Scientist: The target is a BspA family leucine-rich repeat surface protein from Firehammervirus, possibly a single domain of it: MNFYNLIYENKKYKPKTKADLKELINDLSIKLSDIDTSDITDFNELFSGTKRTNFKGIGTWNTSNVVTARRCFYNLKDFNEDISKWNTSKLQDAREMFFKCKSFNQNLNSWNVGNVKNMNKMFYECTNFKQILNKWKVDKCENFSAMFLNVKYVEEHFKEFKWNTRNADGYSANPFKA

The starting design is a 71-residue minibinder: SDDDDDEFVDAIEELLDESAEAEQQFEEDRARRGGGDGDDDEAADQAELEAINNEHIRKFLALLERHRRRR

Here is the predicted structure of the unmutated complex.
Amino acid sequence: MNFYNLIYENKKYKPKTKADLKELINDLSIKLSDIDTSDITDFNELFSGTKRTNFKGIGTWNTSNVVTARRCFYNLKDFNEDISKWNTSKLQDAREMFFKCKSFNQNLNSWNVGNVKNMNKMFYECTNFKQILNKWKVDKCENFSAMFLNVKYVEEHFKEFKWNTRNADGYSANPFKA
Amino acid sequence: SDDDDDEFVDAIEELLDESAEAEQQFEEDRARRGGGDGDDDEAADQAELEAINNEHIRKFLALLERHRRRR
Repeated sequence: MNFYNLIYENKKYKPKTKADLKELINDLSIKLSDIDTSDITDFNELFSGTKRTNFKGIGTWNTSNVVTARRCFYNLKDFNEDISKWNTSKLQDAREMFFKCKSFNQNLNSWNVGNVKNMNKMFYECTNFKQILNKWKVDKCENFSAMFLNVKYVEEHFKEFKWNTRNADGYSANPFKA
Repeated sequence: SDDDDDEFVDAIEELLDESAEAEQQFEEDRARRGGGDGDDDEAADQAELEAINNEHIRKFLALLERHRRRR
């Protein structure tokens, strides 16, 4: 018996498609902690436009098969749920994942981002973001454009990140300019 | 919807944190030994991983039982 499987087997809902997952999310009476996301590979725009103001429980989600999360939390100004335990090992596309999440300030150093190829605008205008992501290995990432635009703390402390940005060049290597 | 459900979710998230920390410590200790490739090292590594797994299962079942009593 595997500990993680036991947690997921005790969840009430196991959507097989992104559309089914989105339906559960849009029903505000459903607790997010009751959702087993193990079958879902696509988190694009998952919470974009949501009426939810409470994201408690998404930290317990199985994200091990998620490949893309473009705009997952797009424009959620108050979003600050601890998702540091998400398994991101298969994640490839993180464009605008936290676009304008002005309250977001979680330490994501535990994330494996080694397969992420696109971080364009990932933390665009996350104005309260004050984490130094120095454990991230980003050498395969091809686009950092505007990743931290208007994120003053990160701009002031970027030398401490010690990132190898060798697969991005020119315009796409600058996280502080569009 | 209520404080008991939030408390249960908090406890599950803490248990996930503890499991991840234990696995990280195990990997750090293994790396310090040079990865060990003898039969004794492999058996000991497997036993430790199993103990970590079983400890967290036990804690989760205890959390579940406590939560069920509260409804």

Where does it sit?

Colleague: Its two helices cover the target's Phe3, Tyr4, Leu6, Ile7 and Thr60, while acidic binder residues meet the target's Lys31, Lys56 and Lys85. No binder here has been made or assayed, so structures and binding effects alike are predictions. Each step is compared with the baseline, the best design so far.

Scientist: What does A20D do in the first helix?

Colleague: It is predicted to weaken binding. The binder's Ala20 rests against the target's Lys85. Aspartate gives that up for a hydrogen bond to the target's Tyr4, while the binder's Glu23 loses its own bond to that tyrosine. One polar contact seems merely to displace another, so Ala20 stays.

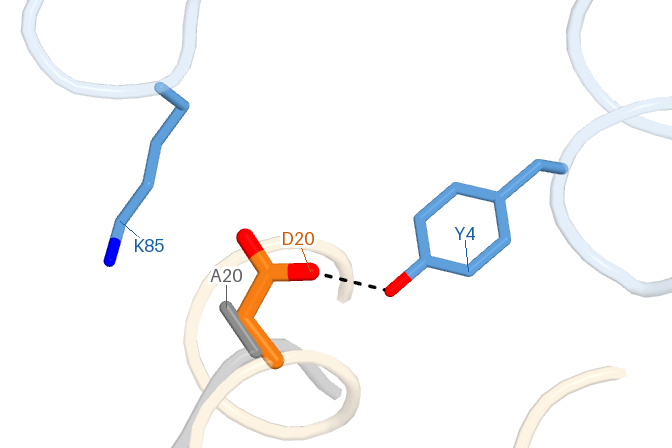
A20D beside the target's Tyr4 and Lys85, with the old side chain gray, the new one orange and target residues blue. Each close-up shows one of several predicted models, with close polar atoms joined by dashes; the text follows the consensus of the predictions, so the two can differ.

Scientist: And L61V, in the second helix?

Colleague: Predicted binding is essentially unchanged. The binder's Leu61 lies against the target's Leu6, which the shorter valine hardly reaches, so that contact may contribute little. The baseline keeps leucine.

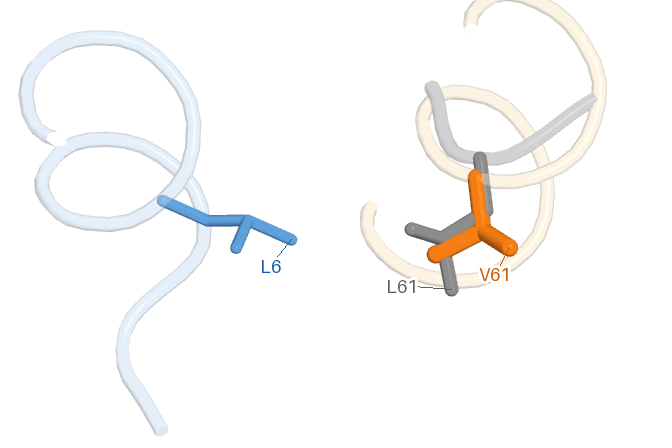
L61V near the target's Leu6.

Scientist: What about V9W, N53M and F60S together?

Colleague: They are predicted to impair binding severely, leaving no reliable pose. In the baseline, Val9 touches the target's Ser33 and Lys56, Asn53 hydrogen-bonds to the backbone of its Met1 and Phe3, and Phe60 covers its Leu6, Ile7 and Asn10. Crowding, lost hydrogen bonds or lost aromatic packing could each be responsible. None of the three is kept.

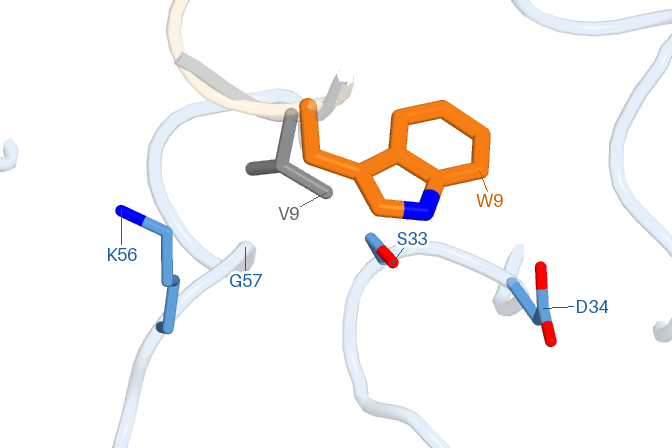
V9W laid onto the earlier pose, by the target's Ser33, Lys56 and Gly57.

Scientist: How do D2N, E13D and L61A fare?

Colleague: This set is predicted to weaken binding greatly, and the model cannot place the binder with confidence. In the baseline, Asp2 grazes the target's Lys31, Glu13 lies on its Thr60 near the like-charged Glu81, and Leu61 meets its Leu6. The step removes a charge and shortens two side chains, but their effects cannot be separated. It is discarded.

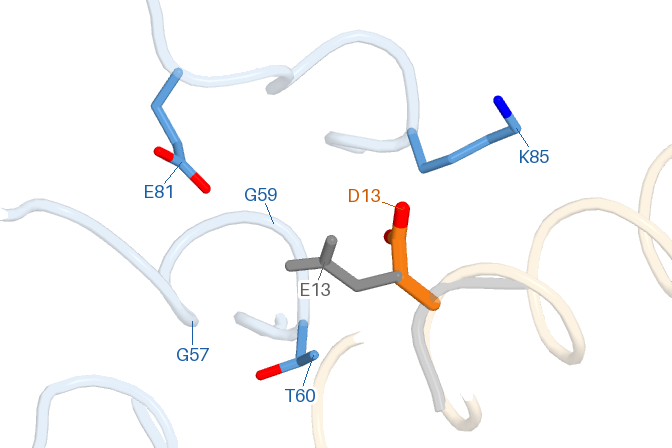
E13D laid onto the earlier pose, near the target's Thr60, Glu81 and Lys85.

Scientist: What happens with I57V?

Colleague: It is predicted to strengthen binding and enters the baseline. The binder's Ile57 touches the target's Met1, Phe3 and Leu6, whereas valine in this model holds only Phe3. Fewer contacts do not explain a gain, though a smaller hydrophobic side chain might let the helix settle more comfortably.

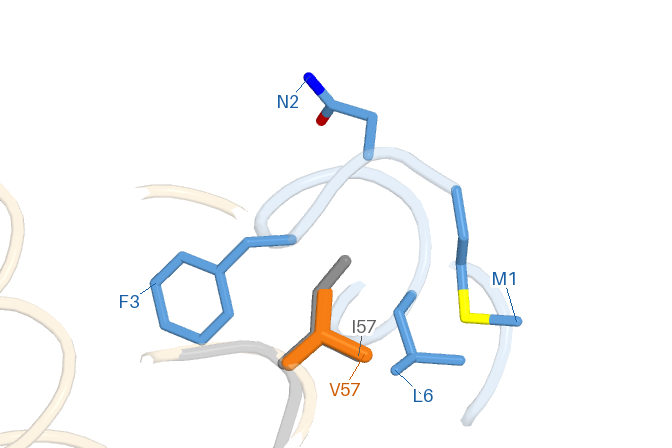
I57V among the target's Met1, Phe3 and Leu6.

Scientist: And F8Y, back in the first helix?

Colleague: That replacement is predicted to improve binding, so it is carried forward. Neither ring makes a lasting contact with the target, but the binder's Ile12 now reaches the target's Thr60. Any benefit is probably indirect, perhaps through a shift in how the helix sits.

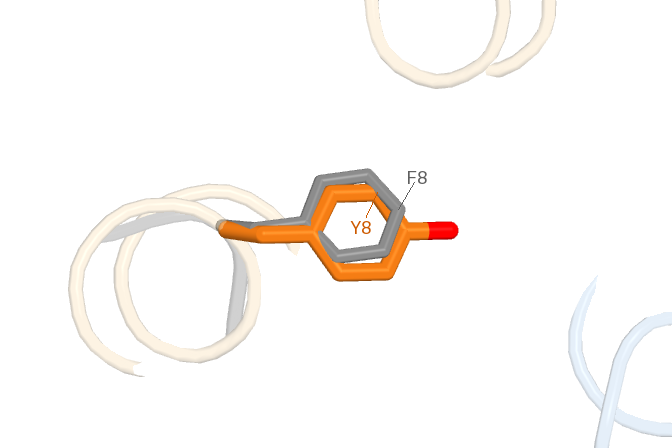
F8Y, with no target residue near enough to be drawn.

Scientist: What comes of D6E, L16Y and F60Y?

Colleague: Together they are predicted to impair binding. The binder's Glu6 and Tyr60 keep their predecessors' partners. Its Tyr16 gains the target's Lys85 and a hydrogen bond to the target's Tyr8, but loses Phe3. Elsewhere, the binder's Ile12 leaves the target's Ile7 and Thr60, Asp2 loses a salt bridge to Lys31, and Asp17 nears the target's like-charged Asp82. New hydrogen bonds apparently cannot make up for this, though no single replacement can be blamed. The baseline stands.

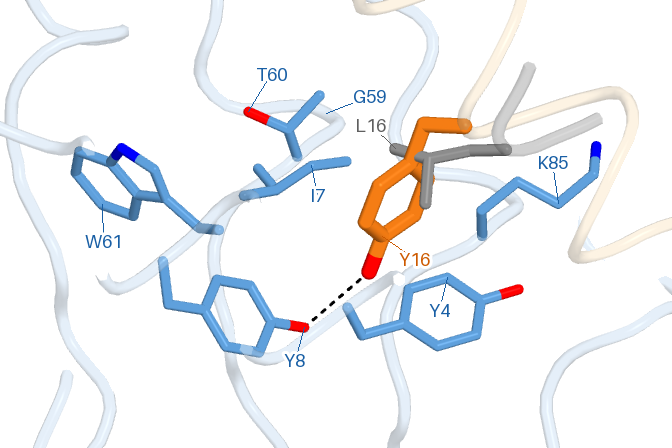
L16Y among the target's Tyr4, Ile7, Tyr8, Thr60 and Lys85.

Scientist: What about D4V, I12L and L16M?

Colleague: This combination is predicted to strengthen binding and becomes the baseline. Binder position 4 has no stable target contact either way, and Leu12 keeps isoleucine's hold on the target's Ile7 and Thr60. Met16 retains the target's Phe3, Tyr4, Ile7 and Thr60 and adds Lys85, although the binder's Glu23 loses its bond to Tyr4. A long, flexible side chain plausibly suits this spot, but the credit belongs to the set.

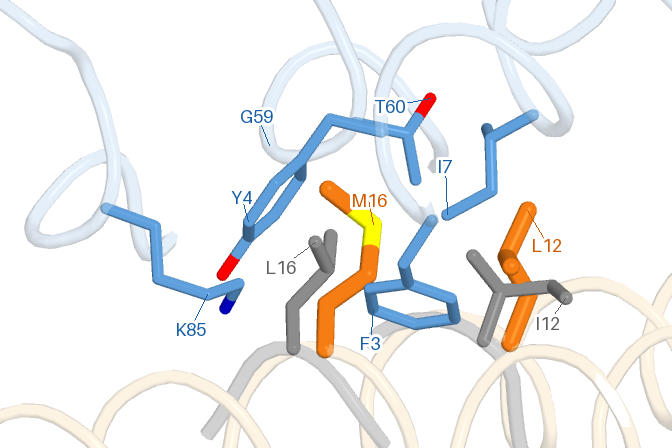
L16M and I12L against the target's Phe3, Tyr4, Ile7, Thr60 and Lys85.

Scientist: What does L15P do?

Colleague: Proline is predicted to weaken binding drastically, with no dependable pose. The binder's Leu15 sits against the target's Phe3. Proline lacks the backbone hydrogen a helix needs, so it probably distorts the first helix as well as removing that packing. Leucine stays.

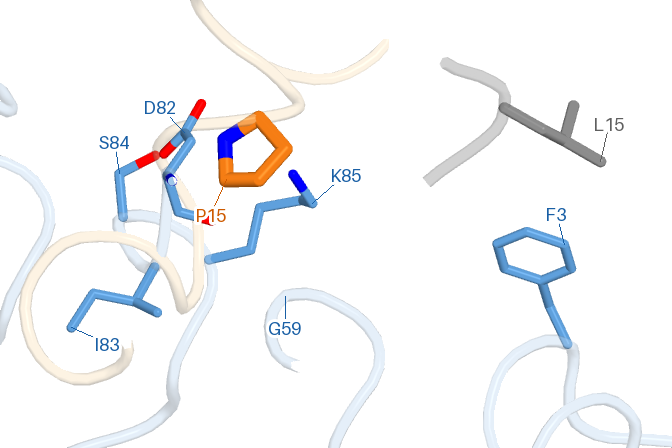
L15P laid onto the earlier pose, with the target's Phe3 and Lys85.

Scientist: And D17R with Q24E and H67R?

Colleague: Binding is predicted to stay about the same. The binder's Asp17 forms a salt bridge with the target's Lys85. Arginine pairs with the target's Asp82 instead, while the new Glu24 takes over the bridge to Lys85, and position 67 remains out of contact. The binder's Glu13 gains a backbone bond to the target's Gly57, but Asp5 loses its bridge to Lys31 and Met16 leaves Lys85. These exchanges seem to cancel, and the baseline holds.

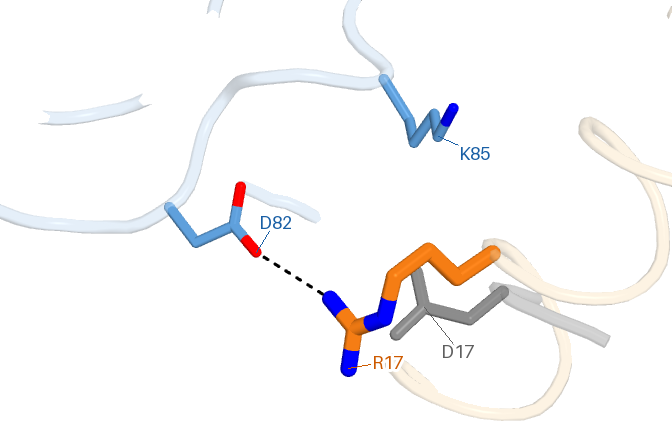
D17R by the target's Asp82 and Lys85.

Scientist: What about D17K alone?

Colleague: It makes little difference to predicted binding and is not adopted. The binder's Lys17 still touches the target's Lys85, but the salt bridge goes, as does Met16's contact there. That bridge appears dispensable, perhaps because water competes for exposed charges.

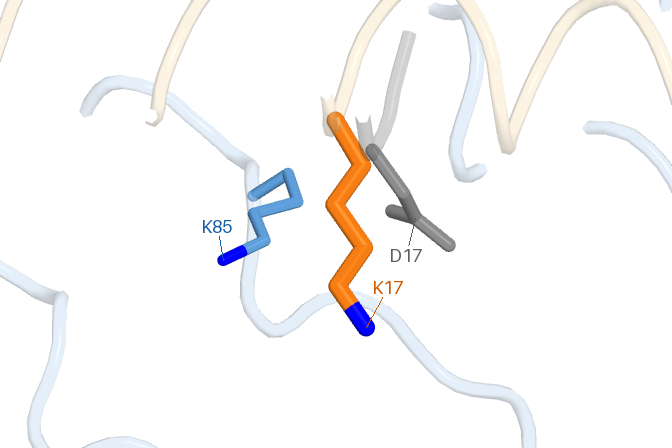
D17K next to the target's Lys85.

Scientist: How does L12Y fare?

Colleague: It is predicted to impair binding sharply, and no trustworthy pose emerges. The binder's Leu12 fits against the target's Ile7 and Thr60, as isoleucine did. A large ring with a polar tip is probably too much for that space, so Leu12 remains.

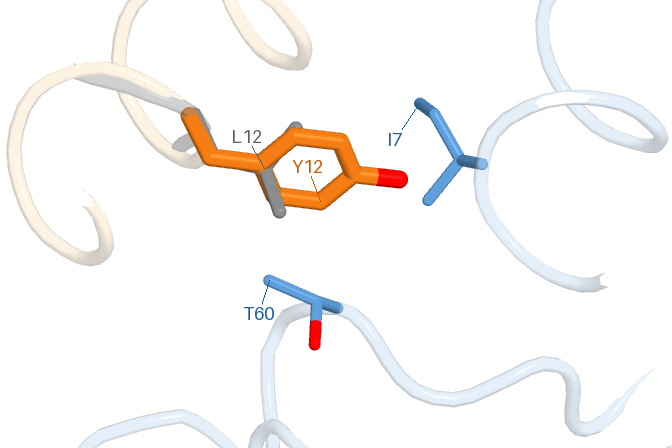
L12Y laid onto the earlier pose, at the target's Ile7 and Thr60.

Scientist: And V9L, M16Y and V57W together?

Colleague: They are predicted to weaken binding heavily and are dropped. The modelled binder abandons the site around the target's Phe3. Its Leu9 now meets the target's Gly170 and Tyr171, Tyr16 lies by Arg166, Ala168 and Asp169, and Trp57 by Phe158, Phe161 and Trp163. Enlarging three interface side chains may overfill the original site, and the new contacts are no evidence of a good alternative.

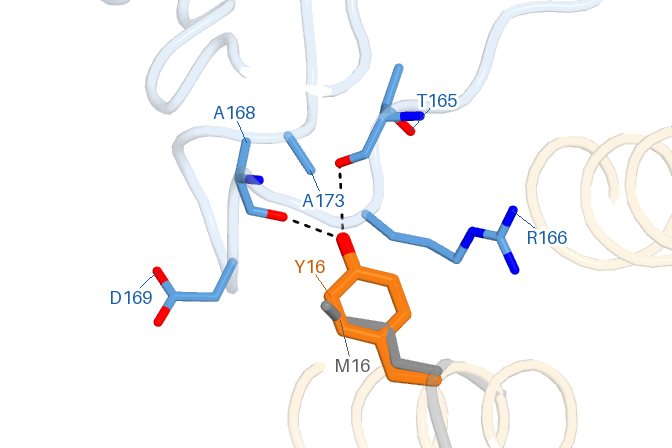
M16Y with the old binder laid onto the new pose, near the target's Thr165, Arg166, Ala168 and Asp169.

Scientist: What does M16A do?

Colleague: Alanine is predicted to impair binding greatly. It keeps only the target's Lys85, losing Phe3, Tyr4, Ile7 and Thr60. As a lone replacement, it suggests that filling this hydrophobic patch is central to the interface. Met16 stays.

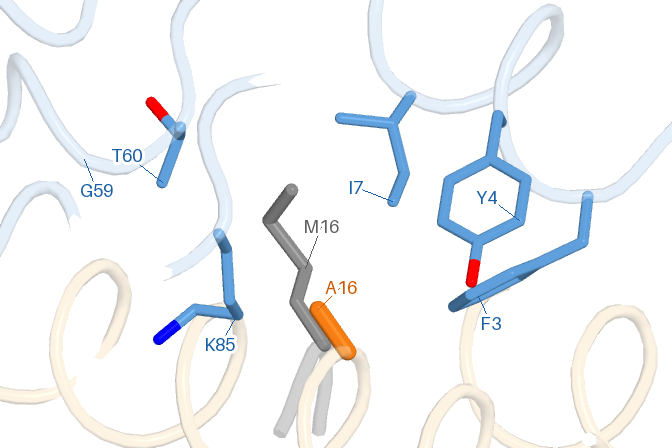
M16A facing the target's Phe3, Tyr4, Ile7, Thr60 and Lys85.

Scientist: And D17R by itself?

Colleague: Predicted binding hardly moves. The binder's Arg17 only brushes the target's Lys85, and both the salt bridge and Met16's contact with that lysine disappear. As with D17K, charge here seems to matter little. The baseline keeps Asp17.

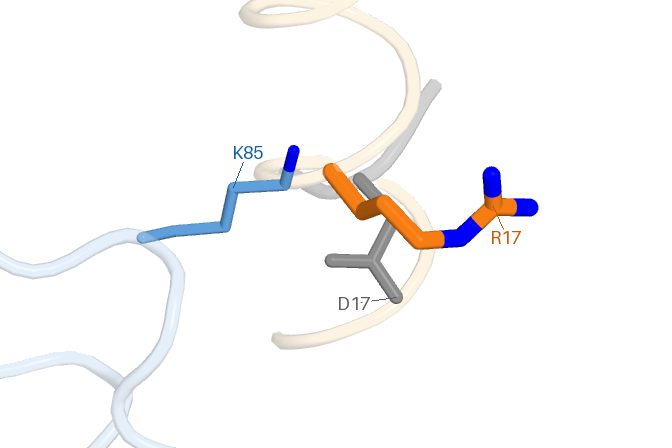
D17R near the target's Lys85.

Scientist: What about D2E, V4D and S19A?

Colleague: They are predicted to leave binding much as it is and are not kept. The binder's Glu2 loses aspartate's salt bridge to the target's Lys31, and position 4 still makes no regular contact. Ala19 stays on the target's Phe3 but cannot hydrogen-bond to Tyr4 as serine does. The binder's Glu23 picks up that bond, which may compensate.

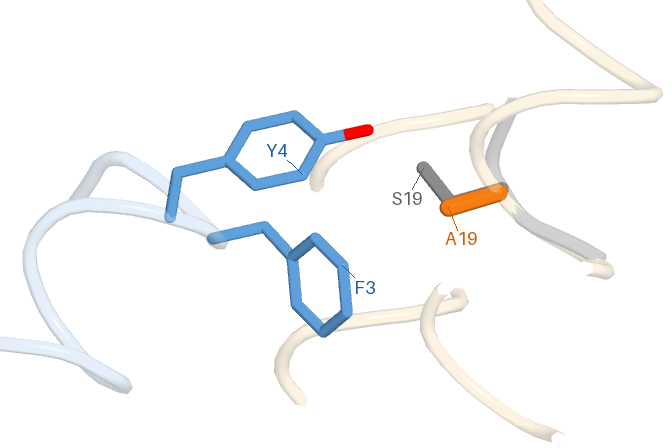
S19A beside the target's Phe3 and Tyr4.

Scientist: Which design comes out best?

Colleague: The one carrying D4V, F8Y, I12L, L16M and I57V. It has a confidently modelled interface and is predicted to bind far better than the start: SDDVDDEYVDALEELMDESAEAEQQFEEDRARRGGGDGDDDEAADQAELEAINNEHVRKFLALLERHRRRR

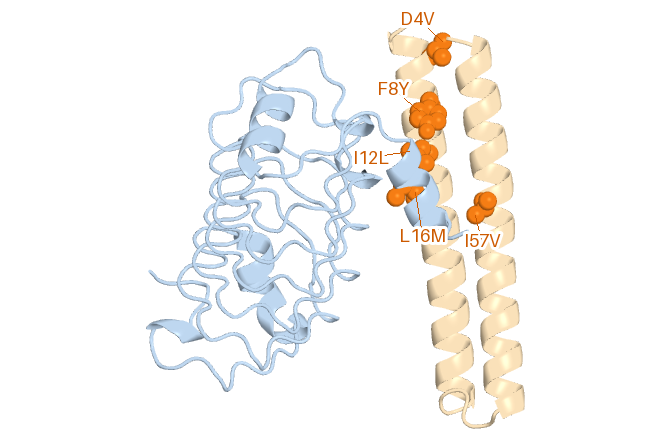
The final complex, with the target pale blue, the binder pale orange and side chains that differ from the start as orange spheres.

Scientist: So what does this target want from a binder?

Colleague: The predictions favor well-fitted hydrophobic side chains over the target's Phe3, Tyr4, Ile7 and Thr60. On the binder, that means methionine or leucine at 16, leucine or isoleucine at 12, leucine at 15 and a compact valine at 57, with tyrosine at 8 helping indirectly. Val9, Asn53 and Phe60 look worth keeping, though they are only replaced in groups. Acidic residues complement the target's lysines, but position 17 tolerates either charge, and 61 accepts valine. The predictions argue against alanine at 16, tyrosine at 12, proline at 15, aspartate at 20 and enlarging several interface side chains at once.